Side-chain replacements in a minibinder against a Streptomyces helix-turn-helix protein

The target is a helix-turn-helix domain-containing protein from Streptomyces, possibly just one domain of it. Its site spans helices and adjoining loops, where nonpolar side chains lie beside glutamines, arginines and accessible backbone.

Target sequence: MTRGEHAQRVDTIGFSVTRPSARHAQWHWATPQAQPILATRDLPSILRFYRQAHGLNQTALGKLLGYDKTYISALELGKRVLDDVGSRRRVCDCLQLPPHVLGITDR

The starting binder, a helical miniprotein of 93 residues: MLYEIDQAIRILRRAGRDEITRFFVRLLRNMRNQLERNIDDDDFDIDDFVDWAFTFIGYLRMYRNSSISRAVRRRIIRLILRLIRRLLRRRRR

Folding the sequences together gives this model.
Amino acid sequence: MTRGEHAQRVDTIGFSVTRPSARHAQWHWATPQAQPILATRDLPSILRFYRQAHGLNQTALGKLLGYDKTYISALELGKRVLDDVGSRRRVCDCLQLPPHVLGITDR
Amino acid sequence: MLYEIDQAIRILRRAGRDEITRFFVRLLRNMRNQLERNIDDDDFDIDDFVDWAFTFIGYLRMYRNSSISRAVRRRIIRLILRLIRRLLRRRRR
Repeated sequence: MTRGEHAQRVDTIGFSVTRPSARHAQWHWATPQAQPILATRDLPSILRFYRQAHGLNQTALGKLLGYDKTYISALELGKRVLDDVGSRRRVCDCLQLPPHVLGITDR
Repeated sequence: MLYEIDQAIRILRRAGRDEITRFFVRLLRNMRNQLERNIDDDDFDIDDFVDWAFTFIGYLRMYRNSSISRAVRRRIIRLILRLIRRLLRRRRR
């Protein structure tokens, strides 16, 4: 159905329950606990941090990102990477990451 | 099996109320919920959970600005390592 439906159920996810805004949403990366993770620019670390902070298993994270559990596991283990810009952009949008964190230039 | 997590939460709640200490408590509560819900499930991915637990230890070492003393941090790490050891024994059996 909708890609954003998951974000409205938020009592156990993130530290902010506000809806997405210009720079961040119910989850925003400007917090002290998230900043060191963003600095790694490492997709496996970012995925683990996001789902652990939200209490999500890999299946639930996959539902958010449009991947199955096996693909999420492969991303977290470094067995797969997001090679194409479209996939990296979509994941940045879903997780509300700044695009440059995953190597996407802002035109 | 939940004893180590519950003890770590108790220690952290006594250590401080700052944002980062509360974040550690949230992470441990998330770990506790995952373990409690899944430990008896044949599909429980123990390797993923152990990775989660090691990742938590990494976060404890990463955040130097917390109100958690070095002694408290080491104590929590020992509790989590004990939990990891018990889970690895269970997986092998």

All structures and binding effects described here come from computation, and none has been measured. Each design is made from the best design so far and compared with it. Residues belong to the binder unless identified as the target's.

The first design makes the replacement T55→D in helix 3, where threonine rests against target Q52. It is predicted to boost binding. Aspartate keeps that contact, adds a hydrogen bond to the same glutamine and forms a salt bridge with target R48. A short acidic side chain seems well suited to serving both polar partners, and D55 is carried forward.

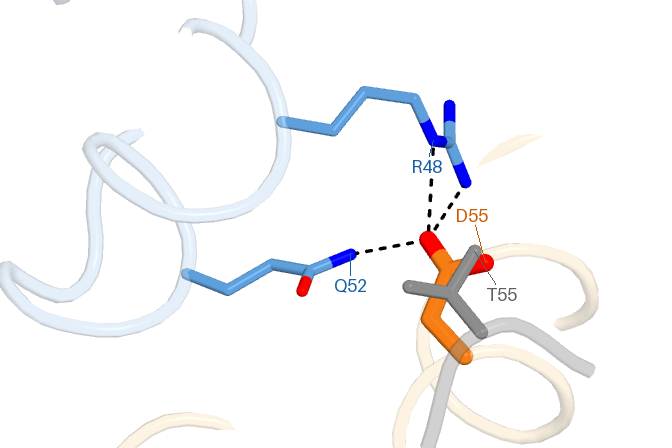
T55→D beside target R48 and Q52, with the old side chain in gray, the new one in orange and target residues in blue. These views use one predicted model apiece and draw its polar contacts as dashes; only those that persist from model to model count as bonds in the text.

D55→E lengthens the side chain that now links target R48 and Q52. The design ranks far lower, and no reliable bound arrangement emerges. Since the charge is unchanged, the likely problem is reach: one extra carbon may carry the carboxylate past its partners.

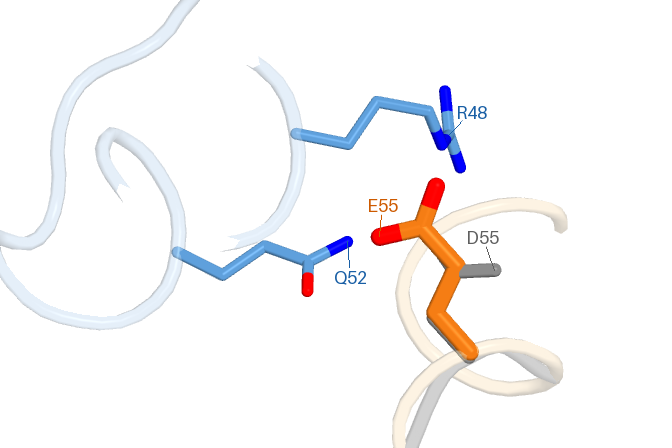
D55→E overlaid on the earlier design's pose, with target R48 and Q52.

D48→L replaces a helix 3 aspartate that pairs with target R51 but also lies near the negative charge of target E76. The result is a large predicted loss, with the binder's placement left uncertain. The salt bridge is probably worth more than any relief from repulsion.

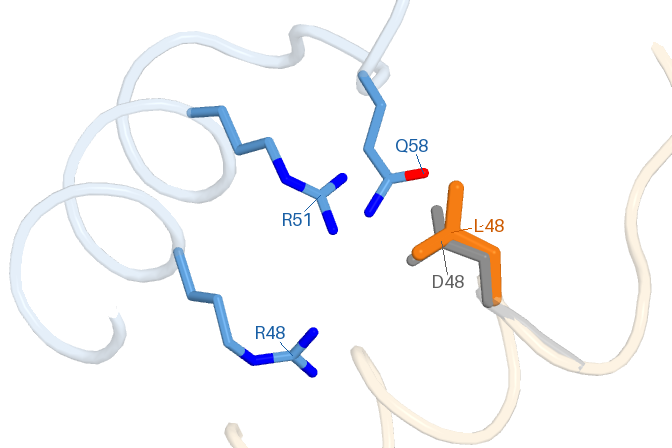
D48→L overlaid on the earlier design's pose, with target R48, R51 and Q58.

The next design combines Q34→I in helix 2 with D51→E in helix 3. Q34 hydrogen-bonds to the backbone of target G55, while D51 only grazes target R48. The pair is predicted to diminish binding greatly and yields no dependable complex. Isoleucine cannot make the glutamine's hydrogen bond, but the effects of the two replacements cannot be separated.

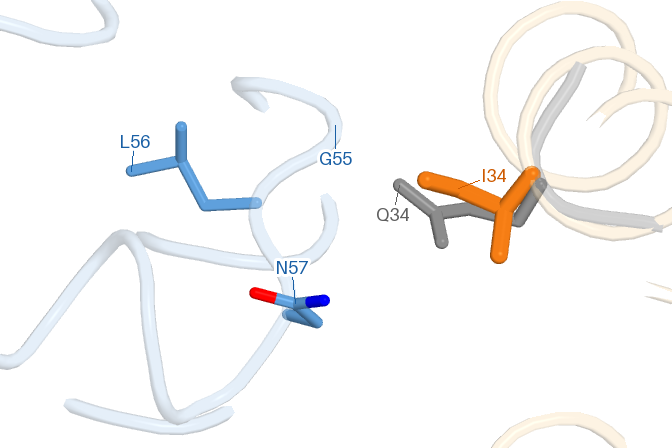
Q34→I overlaid on the earlier design's pose, with target G55, L56 and N57.

I20→E comes together with D51→Q. In helix 2, I20 lies against target P32 and Q33, and D51 has its marginal contact with target R48. This design ranks higher. E20 just brushes target Q33, Q51 does the same with target R48, and L27 takes over from F23 against target A53. These contacts do not readily explain the gain or assign it to either replacement. Both are kept.

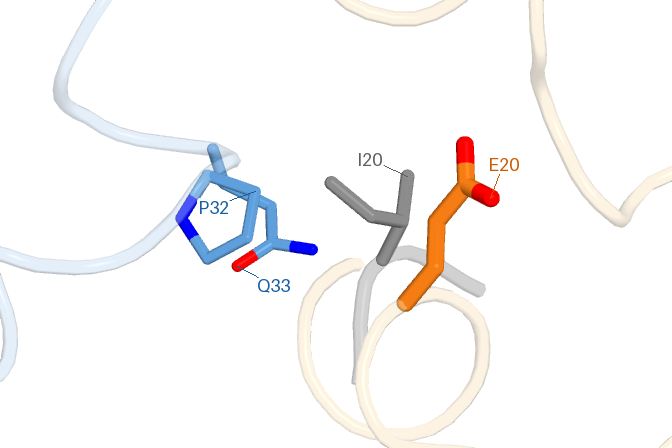
I20→E beside target P32 and Q33.

L27→M alters the helix 2 leucine that now sits against target Q52 and A53. The variant is predicted to bind more weakly. Methionine touches target Q52 but loses target A53, although Y59 gains a hydrogen bond to target Q52. Branched leucine may fill this space better than a flexible, unbranched chain.

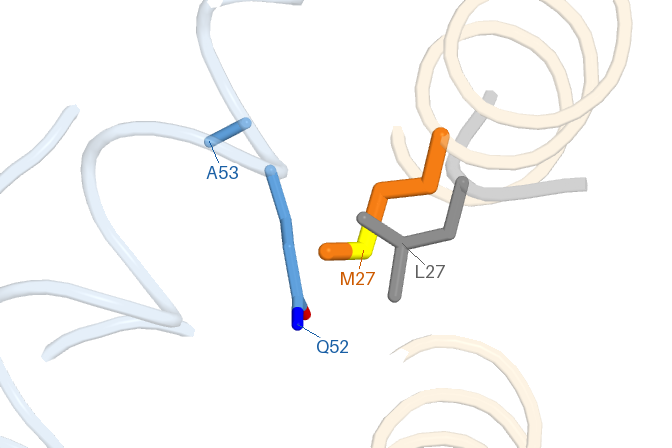
L27→M beside target Q52 and A53.

L27→P changes the same leucine, along with R37→Q at a helix 2 position that has no lasting contact with the target. A large predicted loss follows, and the binder cannot be placed with confidence. Proline is the likelier cause, because it lacks the backbone hydrogen that a helix needs, though this design does not isolate it.

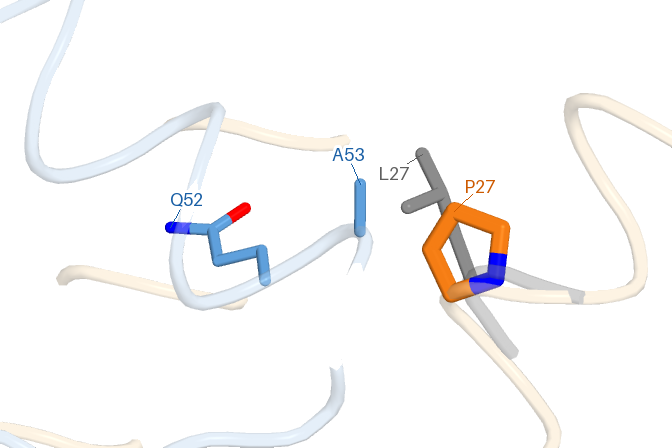
L27→P overlaid on the earlier design's pose, with target Q52 and A53.

R26→Y and Q34→D replace helix 2 residues that hydrogen-bond to the backbone of target A53 and G55, respectively. Together they rank far lower. Tyrosine preserves the bond to target A53 and also leans on that residue, whereas D34 has no stable contact with the target. Aspartate may be too short to reach the target's loop, but a cost from the tyrosine cannot be excluded.

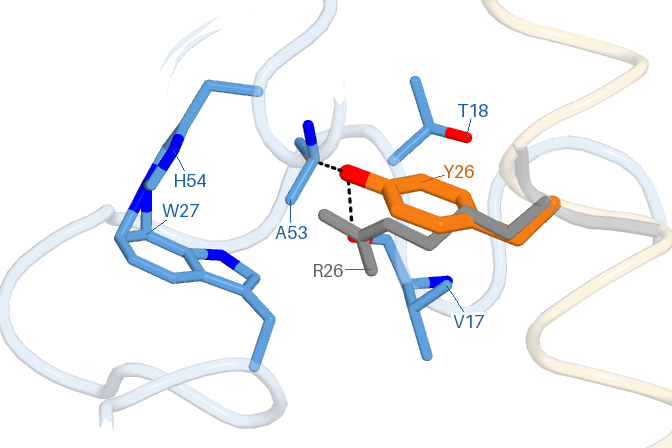
R26→Y with the old binder overlaid on the new pose, near target V17, T18, W27, A53 and H54.

L27→H puts an imidazole ring where leucine meets target Q52 and A53. This is predicted to diminish binding sharply, and no trustworthy bound structure results. A flat, polar ring is probably a poor substitute for leucine's compact hydrocarbon surface.

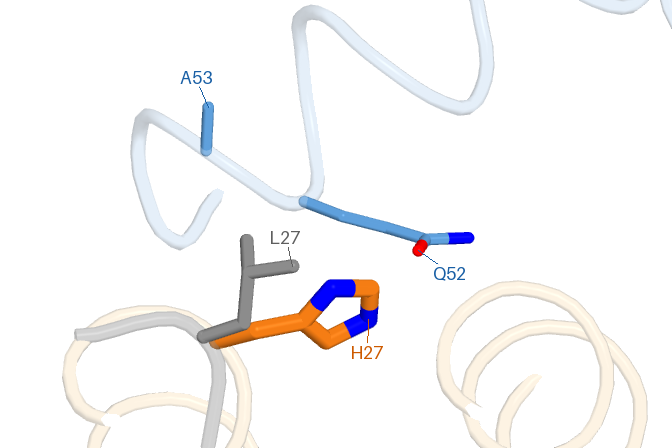
L27→H overlaid on the earlier design's pose, with target Q52 and A53.

Another design pairs L27→Y, at the contact with target Q52 and A53, with R37→L, where arginine has no regular target partner. It ranks far lower, again without a convincing placement. Tyrosine may be too bulky, which fits a preference for leucine's shape across all the variants at position 27, although R37→L may contribute.

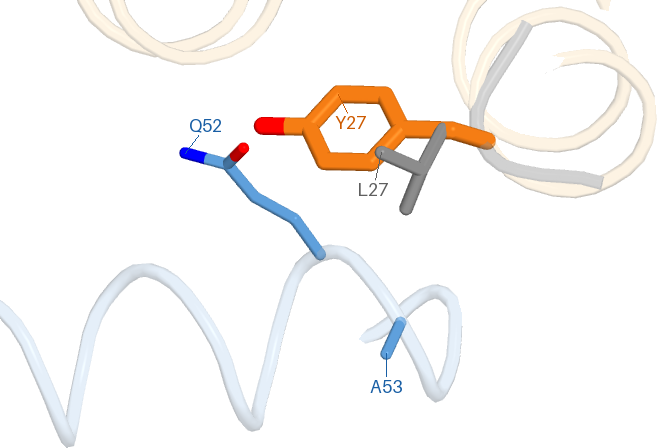
L27→Y overlaid on the earlier design's pose, with target Q52 and A53.

Q34→L and W52→T change residues that meet the same target loop. Q34 hydrogen-bonds to the backbone of target G55, and W52, in helix 3, covers target Q52, G55 and L56. The design is predicted to bind more tightly. L34 now lies against target G55 and L56, while T52 stays on target Q52 and is joined there by M31. Y59 gains a hydrogen bond to the backbone of target F49, and D55 loses its bond to target Q52.

Leucine appears to take over surface that the tryptophan vacates, which could explain why a nonpolar residue is accepted at position 34 here when the design with I34 and W52 fared poorly. Neither replacement is tested alone, and both become part of the best design so far.

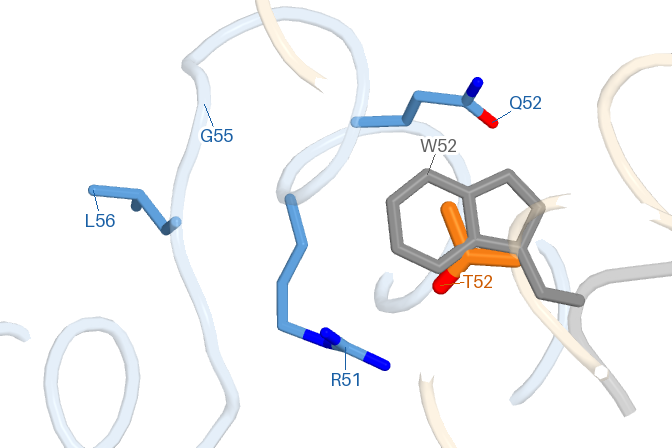
W52→T beside target R51, Q52, G55 and L56.

E19→R and E20→T remove neighboring negative charges from helix 2. E19 has no persistent target contact, and E20 only skims target Q33. The outcome is a predicted loss. R19 finds no partner and T20 keeps the same faint touch, so the contacts offer no explanation. Extra positive charge on an arginine-rich binder is one possible cause.

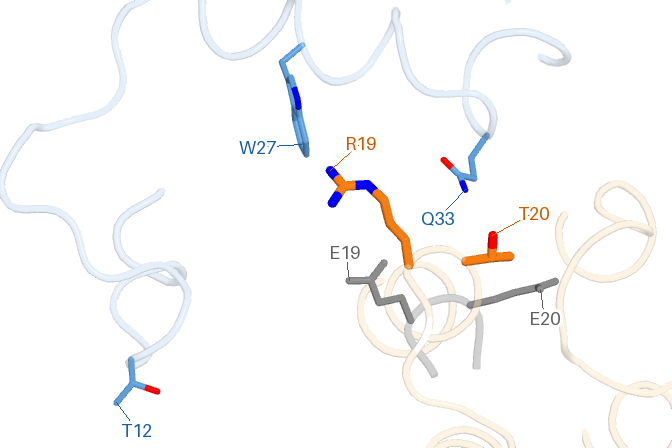
E19→R and E20→T near target T12, W27 and Q33.

F56→N replaces a helix 3 phenylalanine that scarcely reaches target Q52. The design ranks far lower. Asparagine makes a similarly light contact, but the binder shifts: M31 leaves target Q52 and Y59 loses its bond to the backbone of target F49, although D55 regains its bond to target Q52. The aromatic ring probably supports the binder's own packing, holding other residues in position.

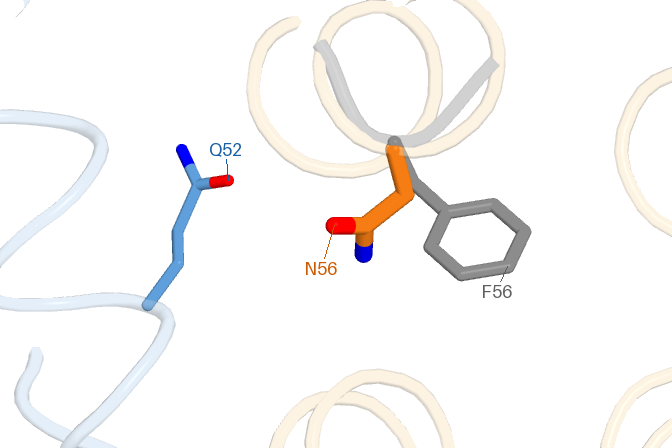
F56→N beside target Q52.

F56→N is then combined with Y59→L. Beyond the light touch of F56 on target Q52, this affects a helix 3 tyrosine that lies against target I37 and F49 and bonds to the latter's backbone. The pair is predicted to bind far more weakly, with no well-defined complex. Removing both rings may disturb internal support and direct contact at once.

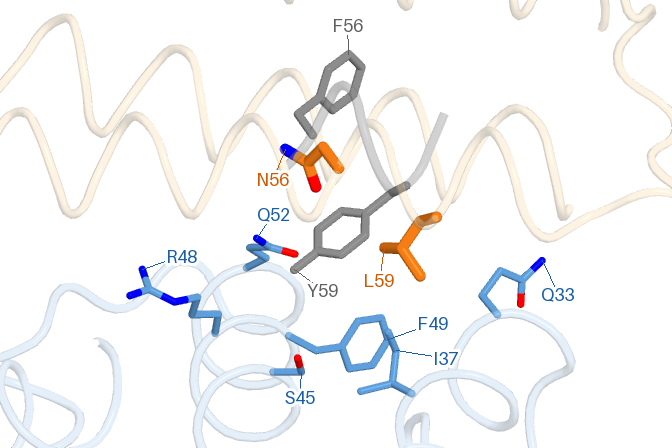
Y59→L and F56→N near target Q33, I37, S45, R48, F49 and Q52.

V25→I in helix 2 and F54→L in helix 3 change residues that do not consistently touch the target. Predicted binding is about the same. Neither new residue engages the target, and both remain hydrophobic. Y59 loses its backbone hydrogen bond to target F49, suggesting that this bond alone is not decisive. The replacements are not carried forward.

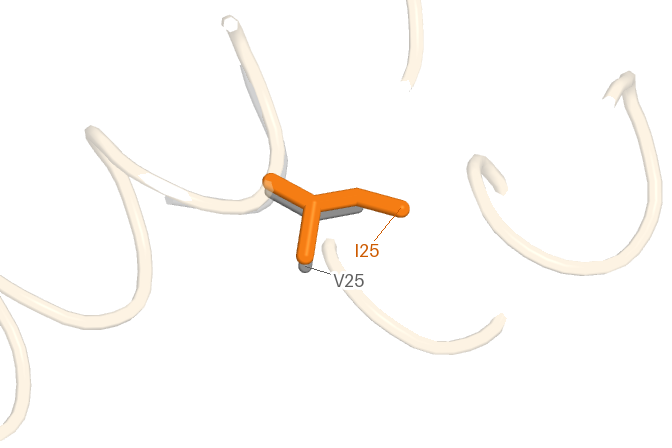
V25→I, with no target residue close enough to be drawn.

R17→S, at a loop position without a stable target contact, accompanies Y59→L at the contact with target I37 and F49. This brings a large predicted loss. Leucine still touches both target residues but cannot supply the hydrogen bond. M31 leaves target Q52, and Y63 trades target P36 for target P32. The tyrosine replacement seems the likelier cause, given its place in the interface.

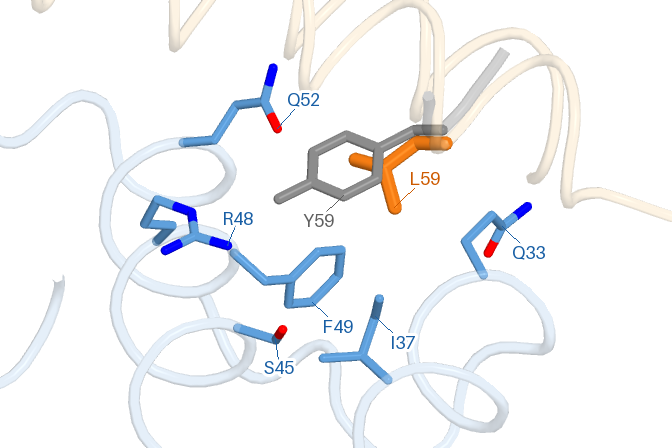
Y59→L near target Q33, I37, S45, R48, F49 and Q52.

V72→I adds a carbon to a helix 4 residue with no sustained target contact. The ranking is essentially unchanged. Isoleucine also stays out of the interface, so this conservative replacement appears tolerated, and the best design so far retains valine.

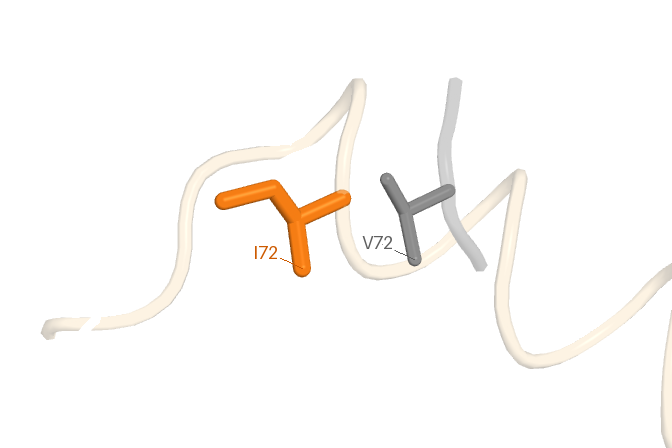
V72→I, with no target residue near enough to appear.

F56→N is paired next with R73→K in helix 4. F56 lightly meets target Q52, and R73 has no fixed partner on the target. The design is predicted to bind much more weakly. N56 keeps the slight contact and K73 gains none, while M31 again loses target Q52. Since F56→N alone gives a large predicted loss, the missing ring probably accounts for this one too.

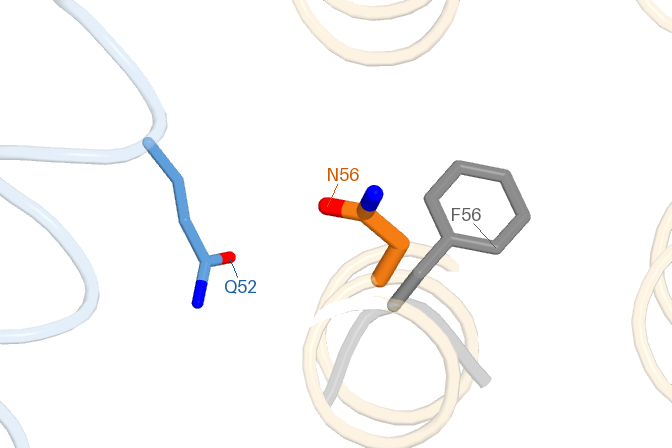
F56→N with target Q52.

Y59→L on its own changes the tyrosine that rests on target I37 and F49 and bonds to the target's backbone. It ranks far lower. Leucine retains both nonpolar contacts, but M62 loses target I37, and Y63 loses target P36 and its bond to the backbone of target Q33. New packing of Q51 against target R48 and Y63 against target P32 does not appear to compensate. Tyrosine's long, rigid side chain likely helps seat this whole patch.

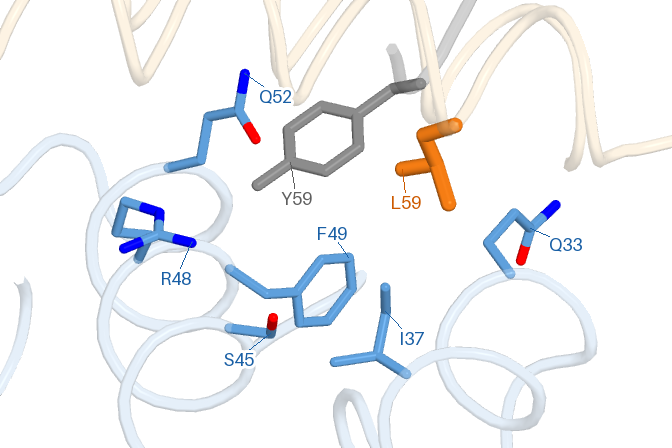
Y59→L with target Q33, I37, S45, R48, F49 and Q52.

The best design overall carries I20→E, Q34→L, D51→Q, W52→T and T55→D. It ranks far higher than the starting binder, and its interface is predicted with confidence.

Final sequence: MLYEIDQAIRILRRAGRDEETRFFVRLLRNMRNLLERNIDDDDFDIDDFVQTAFDFIGYLRMYRNSSISRAVRRRIIRLILRLIRRLLRRRRR

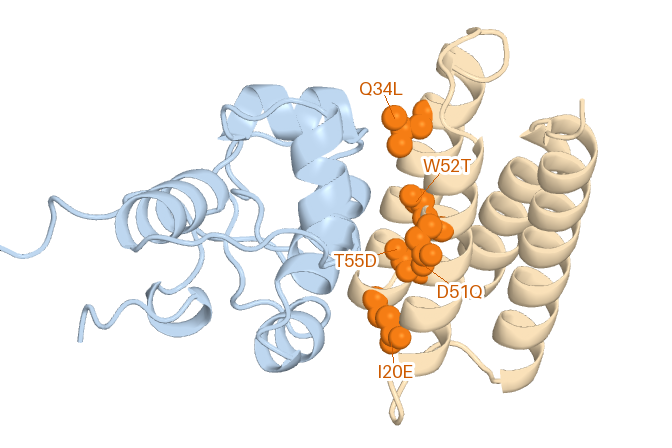
The whole final complex, with the target in pale blue, the binder in pale orange and side chains that differ from the start as orange spheres.

The predictions favor a binder whose helices 2 and 3 combine fitted nonpolar contacts with short acidic side chains. Aromatic residues at 23, 59 and 63, together with M62, cover the patch formed by target Q33, P36, I37 and F49. Leucine at 27 fits against target Q52 and A53, with M31 alongside. Leucine at 34, paired with the small threonine at 52, covers target G55 and L56. Phenylalanine at 56 is favored despite little direct contact, probably as structural support.

Among the polar contacts, the predictions favor aspartates at 48 and 55, facing target R51 and R48 respectively. In the modelled complex, D45 also pairs with target K69, and R26 and N30 hydrogen-bond to the backbone around target A53, though none of these three is tested alone. The changes to avoid are lengthening D55, making position 48 nonpolar, exchanging L27 for a flexible chain, a ring or proline, and giving up the aromatic side chain at 56 or 59.